# Shaping a nanobody against a Virgibacillus response regulator

The target is a response regulator from an unclassified Virgibacillus, or possibly one domain of it: MQKKILVVDDQAGIRLLLTDLFTSKGYHVTTATTGKEALDIINTNPFHLIIVDYRLPIFNGTEILDQLHQNEREIPAFLMSGFEESIREEAAQYSQVKAVLTKPFDVEEMVELVKSVIG

The starting binder is a nanobody of 124 residues: QVQLVESGGGLVQPGGSLRLSCAASGFTDRLNAMAWFRQAPGKEREGVSWLSLLSGRTTYVDSVKDRFTISRHNANNTVYLQMNMLKPEDTAIYYCAAGLLVSTTRRASDFDYWGQGTQVTVSS

Computed backbone of the complex, before any changes:
């Protein structure tokens, strides 16, 4: 079974990097640029992992997690953050968040983390 | 709540070895990261070694690389720090830390739970 990843980031370079990276590892990757787009996609498609930027247009990436929790959707998540952002304490309140990935990424570490969570 | 208990500290001569243990108890199911930090007199607490409980990845500060090894016991929530070729500059209180999530910055602020520390003294 091919595992499915949703990447949510408004930066095209990040979406392209992660799509190329994880597709090359055998994952199916879908991208979204906003929280609304991400929620619409999730409502009609299953995913095994969500990698979401903390700062998205209109609302934070954690608001996506709030909506998933309200709908009893337990999808593991990674939050992406900038180096100077202190999102750790908020992220830890969400049991589905397994990691905070600080930009710029260590690609090898990111692949290891994804594989450890979804295989 | 998670409780971390360190053991294995002590006095050792330069060039010697010590093995520190950190036993985690309580609600440990959500732990995804463990680490060792140290604080020498008059200095800020610094990271020494990190272990991802998700991937098994280990990371070390440069000053201890190839001398220290972080590892995990397969059957329990115990993490070890094997410290070889100890130097006087390794003298510090060593703290075990645990986090609810893996953070790629590996700062002390990235960890949710802390042990009380164990003293390591390296002197002739």
């Amino acid at each position: 079974m091919q595992k499915k990843i949703l990447v949510v980031d408004d930066q095209a370079g990040i979406r392209l990097l992660l799509t190329d990276l994880f597709t090359s590892k055998g994952y199916h990757v879908t991208t979204a640029t906003t929280g609304k787009e991400a929620l619409d996609i999730i409502n009609t498609n299953p995913f095994h992992l969500i990698i979401v930027d903390y700062r998205l247009p209109i609302f934070n990436g954690t608001e996506i997690l709030d909506q998933l929790h309200q709908n009893e959707r337990e999808i593991p998540a990674f939050l992406m953050s900038g180096f100077e952002e202190s999102i750790r304490e908020e992220a830890a309140q969400y049991s589905q968040v397994k990691a905070v990935l600080t930009k710029p990424f260590d690609v090898e570490e990111m692949v290891e983390l994804v594989k450890s969570v979804i295989g | 709540q998670v409780q971390l208990v360190e053991s294995g500290g002590g006095l050792v001569q330069p060039g010697g070895s010590l093995r520190l243990s950190c036993a985690a108890s309580g609600f440990t199911d959500r732990l995804n990261a463990m680490a060792w930090f140290r604080q020498a007199p008059g200095k800020e607490r610094e990271g020494v070694s990190w272990l991802s409980l998700l991937s098994g990845r280990t990371t070390y500060v440069d000053s201890v690389k190839d001398r220290f090894t972080i590892s995990r016991h397969n059957a329990n929530n115990t993490v070890y720090l094997q410290m070889n070729m100890l130097k006087p500059e390794d003298t510090a209180i060593y703290y075990c830390a645990a986090g609810l999530l893996v953070s790629t910055t590996r700062r002390a602020s990235d960890f949710d739970y802390w042990g009380q520390g164990t003293q390591v003294t390296v002197s002739s």

Numbering runs sequentially along each chain, with no antibody scheme. The site spans a target strand, A99 to T102, and its flanking helices, one bearing R88, A91 and A92, the other E109, E112 and L113. The binder's CDR3 pairs with the strand, CDR2 meets the helix bearing E112, and CDR1 reaches target A92 and S95.

None of these binders has been made or assayed; every structure and outcome is computed. Each variant is built on the working design, the best so far, and its substitutions are kept only if it is predicted to bind better.

## R57Y/L101Q

Binder R57 forms salt bridges with target D106 and E112, while binder L101 lies against target A91, A92, K98 and V100. Can this variant out-bind the starting design?

No, it is predicted to fall far short. Q101 hydrogen-bonds to the backbone of target A91, but Y57 only rests against target E109. Losing a positive charge beside an acidic patch is a plausible cost.

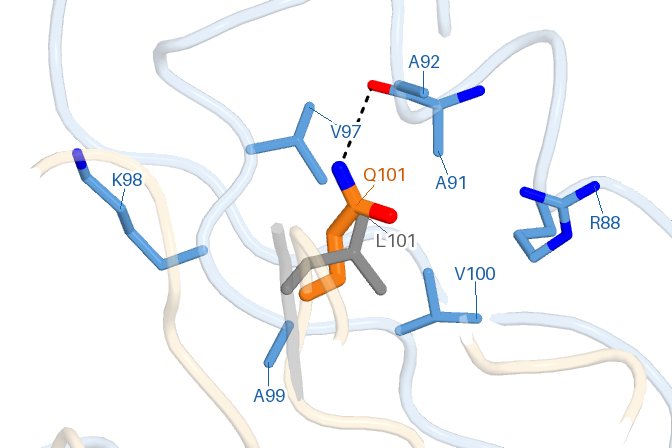
L101Q with target R88, A91, A92 and V97 to V100; in close-ups, the old side chain is gray, the new one orange and the target blue. In every panel, a dashed line is a polar contact in that particular model; the text goes by what most predictions agree on, which may be fewer bonds.

## R57N/F111R

Binder R57 has its salt bridges, and binder F111 grazes target R88. Would these substitutions compromise the hold on the target?

Yes, severely, by prediction. The variant cannot be placed reliably. Asparagine cannot replace the salt bridges, and a new arginine might repel target R88.

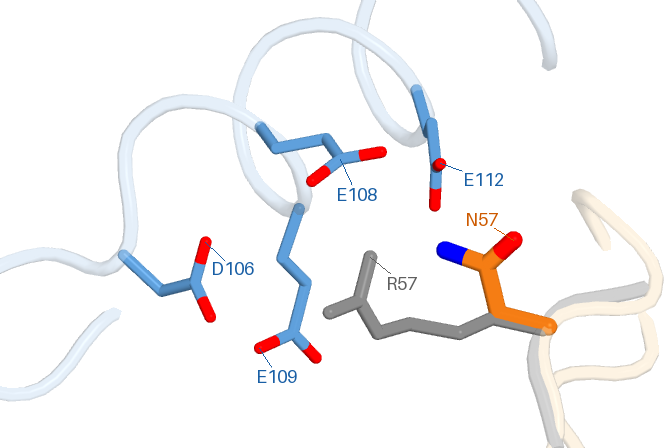
R57N laid onto the earlier design's pose, with target D106, E108, E109 and E112.

## S55F/G99Y

Binder S55 sits against target E112, and binder G99 has no lasting target contact. Is this a better binder, a worse one or an equivalent?

A far worse one, as modelled, and its position is uncertain. Rings replacing two small residues may crowd the interface or distort the loops.

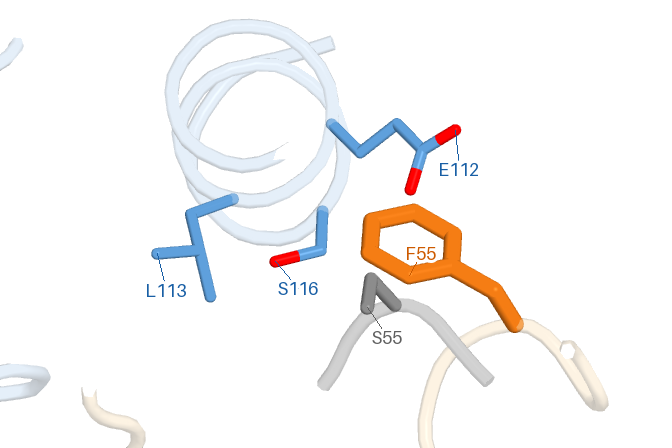
S55F with target E112, L113 and S116.

## S55P/D110E

Binder S55 touches target E112, and binder D110 touches target R88. Hypothetically, would this pair make binding worse or better?

Much worse, the prediction says, with no dependable binding mode. Proline removes a backbone NH and could bend CDR2, though the longer acid may also contribute.

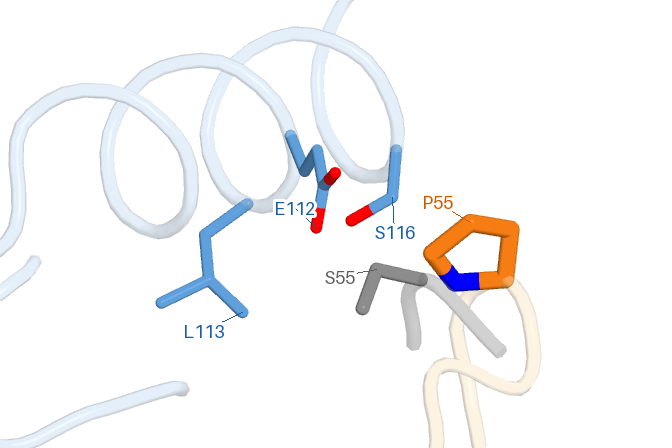
S55P laid onto the earlier design's pose, with target E112, L113 and S116.

## R30Y/V102L

Binder R30 hydrogen-bonds to the backbone of target A92. Binder V102 pairs its backbone with target K98 and V100 and touches target A99 and L113. How does this variant bind compared with the working design?

It is expected to bind far more weakly. Its placement is unresolved, so no contacts explain the result. Leucine favors strands less than valine does, which might matter here.

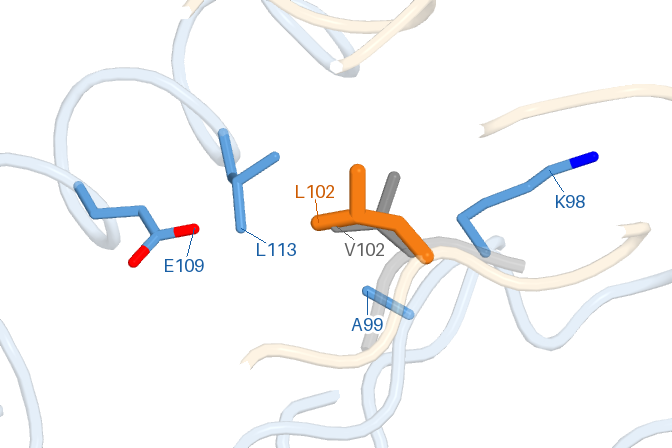
V102L with target K98, A99, E109 and L113.

## R57S/S109K

Binder R57 bridges to target D106 and E112, while binder S109 brushes target R88. Can this variant beat the working design?

No, it is predicted to trail badly. S57 just reaches target S116, and K109 finds no stable partner. Every replacement of R57 has accompanied a large drop, suggesting that its charge matters, though it is never changed alone.

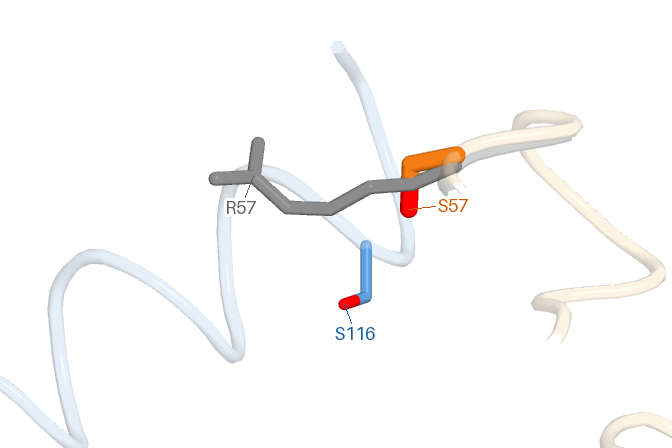
R57S, with the old binder laid onto the new pose and target S116 drawn.

## R30E/L101Y

Binder R30 contacts target A92 and S95, and binder L101 lies between target A91, A92, K98 and V100. Would these substitutions loosen the hold?

Unlikely; it is predicted to tighten, and this becomes the working design. E30 makes no persistent contact, but Y101 spreads across target R88, A91 and V97 to V100. That broader coverage may outweigh what is lost at binder position 30.

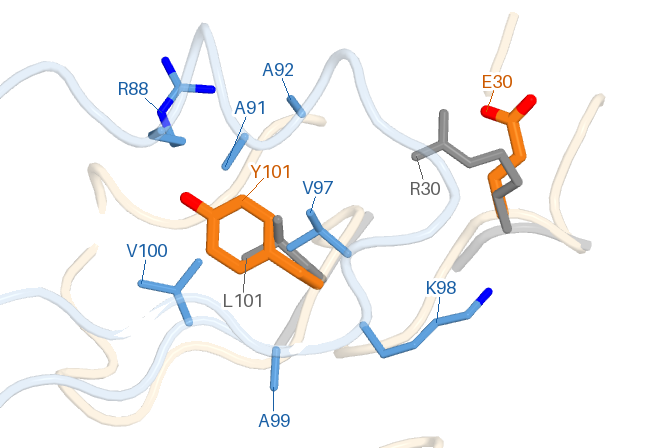
L101Y and R30E with target R88, A91, A92 and V97 to V100.

## Y101S/S109G

Binder Y101 covers the target from R88 to the strand, and binder S109 now has a backbone hydrogen bond with target R88. Is the variant better, worse or equivalent?

Worse, as computed. S101 touches only target A99, and G109 hardly meets target R88. The lost coverage, the lost bond or a floppier loop could be responsible.

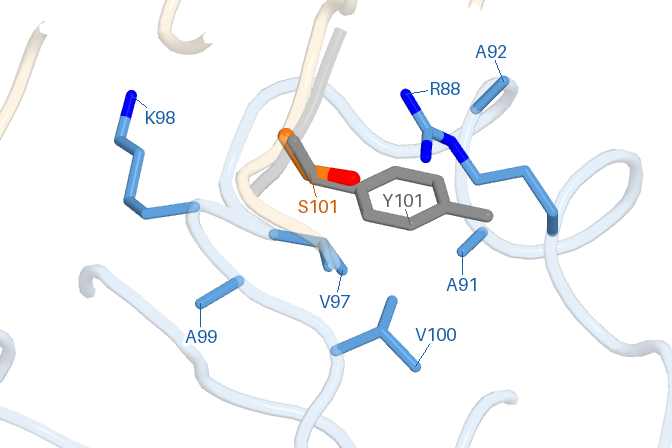
Y101S with target R88, A91, A92 and V97 to V100.

## T104L/R106L

Binder T104 hydrogen-bonds to the backbones of target V100 and T102, and binder R106 forms a salt bridge with target E109. Would two leucines make binding worse or better?

Far worse, by prediction, leaving no trustworthy pose. Leucine offers neither a hydroxyl nor a charge, so it probably suits this polar stretch poorly.

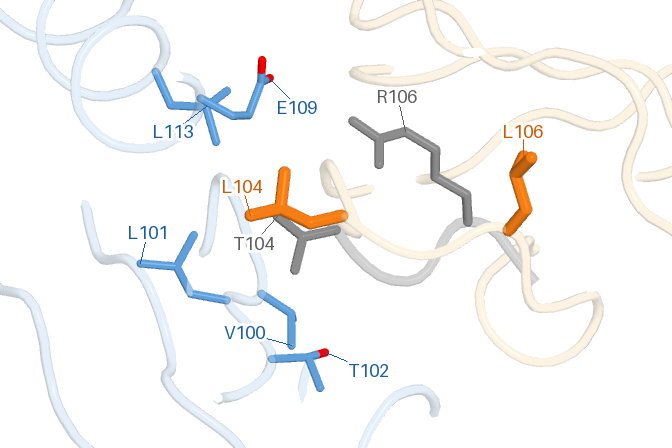
T104L and R106L with target V100, L101, T102, E109 and L113.

## L100W/D112Y

Binder L100 rests on target A92, and binder D112 forms a salt bridge with target R88. How does the variant compare with the working design?

Its modelled binding is weaker. W100 still reaches only target A92, Y112 has no steady partner, and binder V102 loses target A99. The added bulk apparently does not repay the missing salt bridge.

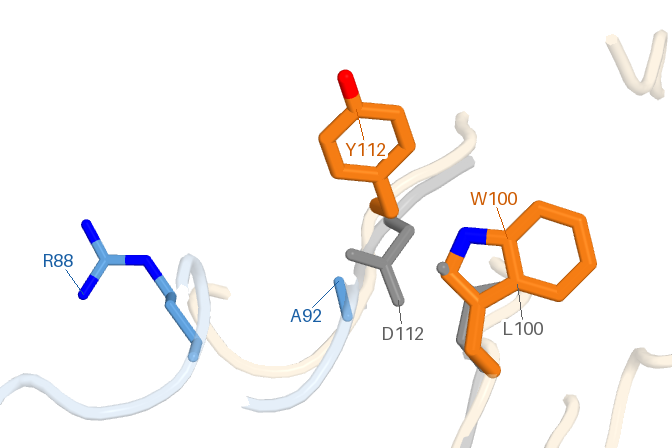
L100W and D112Y with target R88 and A92.

## E30R/V102Y

Binder E30 has no regular partner, while binder V102 pairs with the target strand and touches target A99 and L113. Can this variant out-bind the working design?

Yes, it is predicted to, and both substitutions carry forward. Y102 keeps the backbone pairing and target L113, and adds a hydrogen bond to target E109. The restored R30 meets target S95, and binder L54 gains a backbone hydrogen bond with target S116, although binder Y101 and T104 shed some contacts. Tyrosine plausibly suits a spot with a hydrophobic residue beside an acid, but R30 may share the credit.

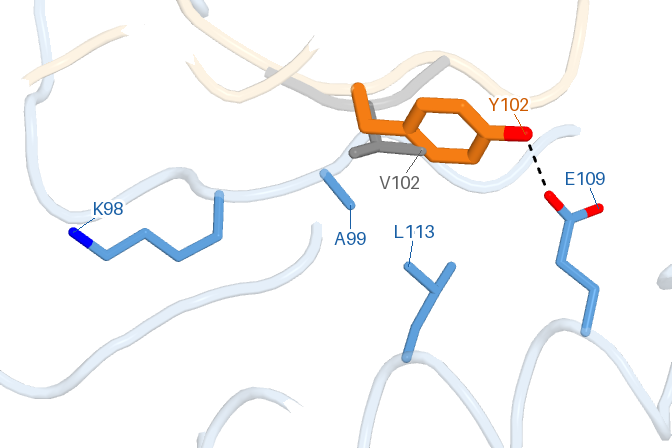
V102Y with target K98, A99, E109 and L113.

## N32D/R107W

Binder N32 skims target V97 and K98, and binder R107 hydrogen-bonds to the backbones of target F83 and E85. Would this pair compromise the hold?

Yes, the computed loss is large, and no pose is convincing. Tryptophan probably cannot reproduce arginine's bonds to that target loop; the effect of D32 is unclear.

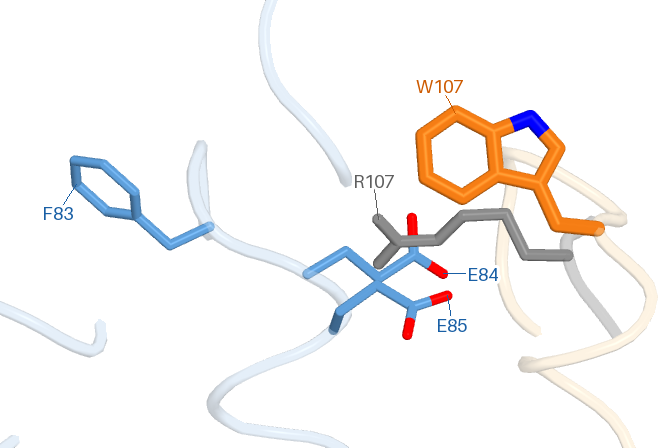
R107W with target F83, E84 and E85.

## L54F/D112E

Binder L54 lies against target K98 and L113 and bonds to target S116, while binder D112 pairs with target R88. Is this variant better, worse or equivalent?

Far worse, as predicted. E112 on the binder keeps the salt bridge, and F54 additionally reaches target A99 and V117. Yet the bond to target S116 disappears, binder S55 leaves target E112, and binder R57 loses target D106. The ring may push CDR2 out of place.

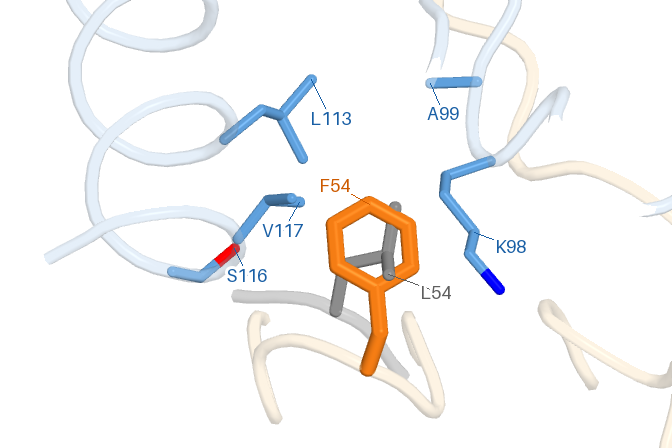
L54F with target K98, A99, L113, S116 and V117.

## Y101A/S103Y

Binder Y101 touches target R88, A91, V97 and V100, while binder S103 only grazes target V100. Would moving the tyrosine along the loop make binding worse or better?

Better, by prediction, so this is the new working design. Y103 lies against target R88 and V100, and A101 fits against target V97 and A99. Binder D112 adds contact with target R88, while binder T104 loses a hydrogen bond to target V100. The new ring seems to take over the old one's role, which could explain why a small residue at 101 is now tolerated.

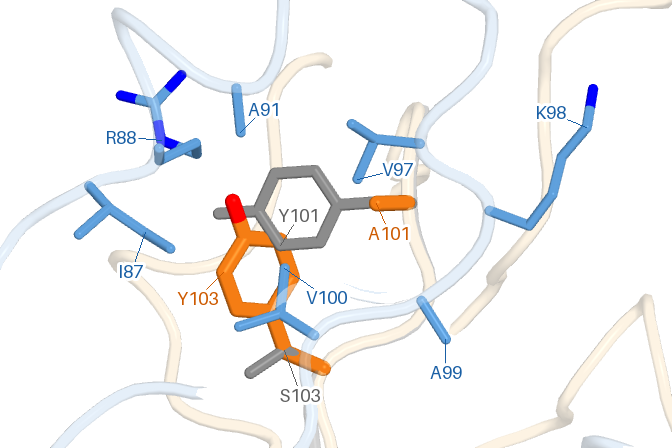
Y101A and S103Y with target I87, R88, A91 and V97 to V100.

## Y103S/R106G

Binder Y103 covers target R88 and V100, and binder R106 bridges to target E109. How does this variant bind relative to the working design?

Far more weakly, as modelled, and with no clear placement. Removing both a ring and a salt bridge probably leaves CDR3 poorly anchored.

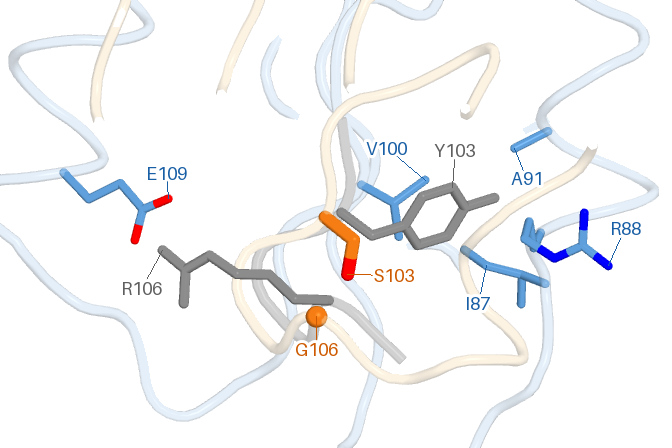
Y103S and R106G with target I87, R88, A91, V100 and E109.

## L100F/Y103T

Binder L100 touches target A92, and binder Y103 spans target R88 and V100. Can this variant outdo the working design?

No, it is expected to fall well behind. F100 still meets only target A92, and T103 keeps target V100 but misses R88. This fits the idea that CDR3 needs a ring facing target R88.

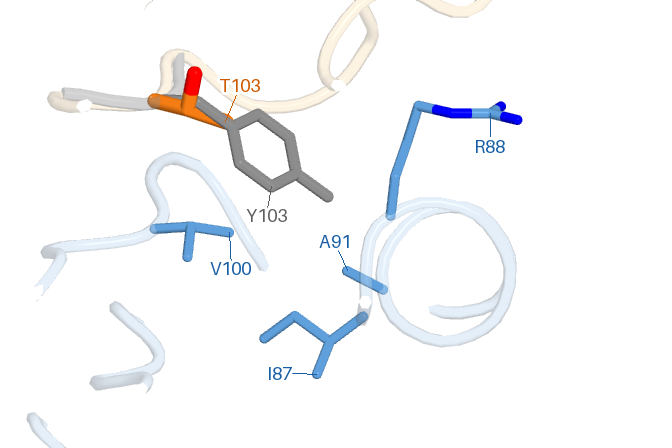
Y103T with target I87, R88, A91 and V100.

## L54S/R106Y

Binder L54 contacts target K98, L113 and S116, and binder R106 pairs with target E109. Would these substitutions weaken the hold?

Yes, greatly, in the prediction, and the pose is left in doubt. Serine gives up hydrophobic surface and tyrosine gives up the charge; either could be costly.

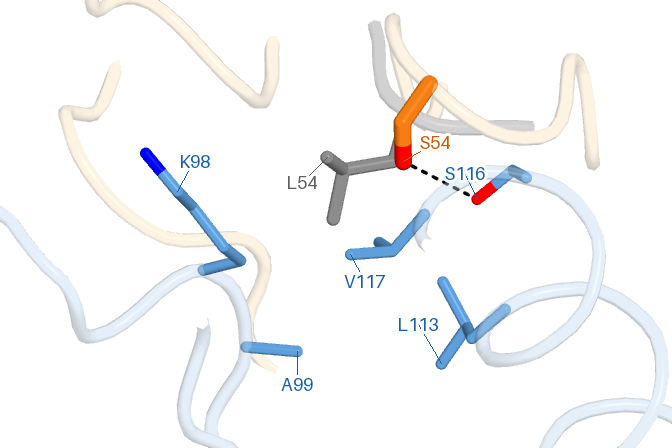
L54S with target K98, A99, L113, S116 and V117.

## L54W/Y102M

Binder L54 and Y102 both touch target L113, and Y102 also hydrogen-bonds to target E109. Is the variant better, worse or equivalent?

Its predicted binding is far worse. M102 keeps the backbone pairing but loses target E109. W54 bonds to the backbone of target K98 and reaches target V117, yet binder S55 again leaves target E112. As with phenylalanine, a ring here may displace CDR2.

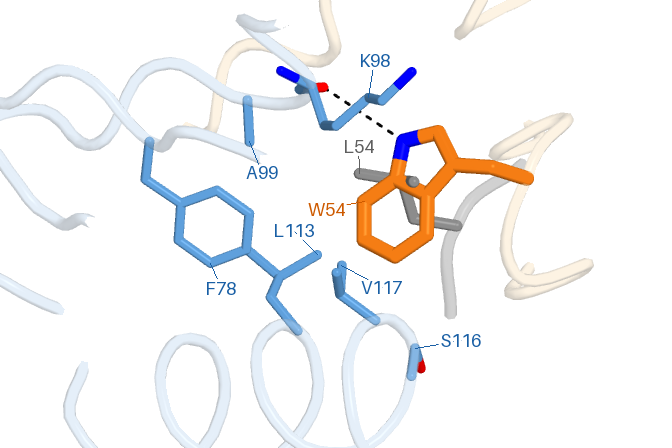
L54W with target F78, K98, A99, L113, S116 and V117.

## What this target wants

The best design carries L101A/V102Y/S103Y, has a confidently modelled interface, and is predicted to bind far better than the start: QVQLVESGGGLVQPGGSLRLSCAASGFTDRLNAMAWFRQAPGKEREGVSWLSLLSGRTTYVDSVKDRFTISRHNANNTVYLQMNMLKPEDTAIYYCAAGLAYYTTRRASDFDYWGQGTQVTVSS

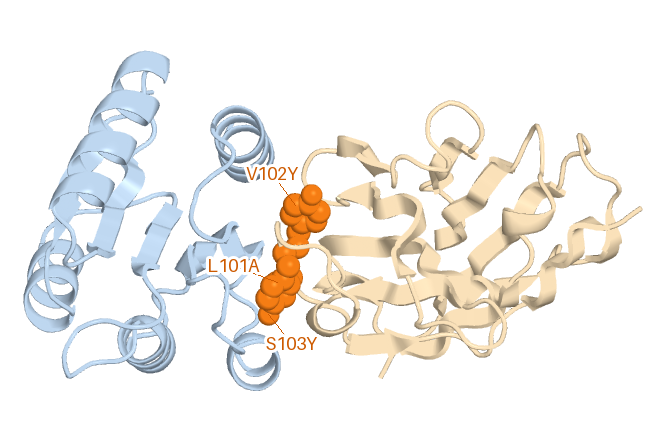
The whole final complex, with the target pale blue, the binder pale orange and the side chains that differ from the start as orange spheres.

The predictions favor a CDR3 whose backbone pairs with target K98 and V100 through binder positions 102 and 104. They favor tyrosine at binder 102, reaching target L113 and E109, threonine at 104, and a ring facing target R88 and V100, best supplied by Y103 with alanine at 101.

Around that core, they favor complementary charges: binder R57 against target E112, binder R106 against target E109, and binder D112 against target R88. Binder R107 is worth keeping beside target F83, while R30 appears more negotiable.

They disfavor removing those charges, resizing the leucine at binder 54, replacing the small S55, or putting rings at binder 99 and 100. Since substitutions always come in pairs, these preferences for single positions remain inferences.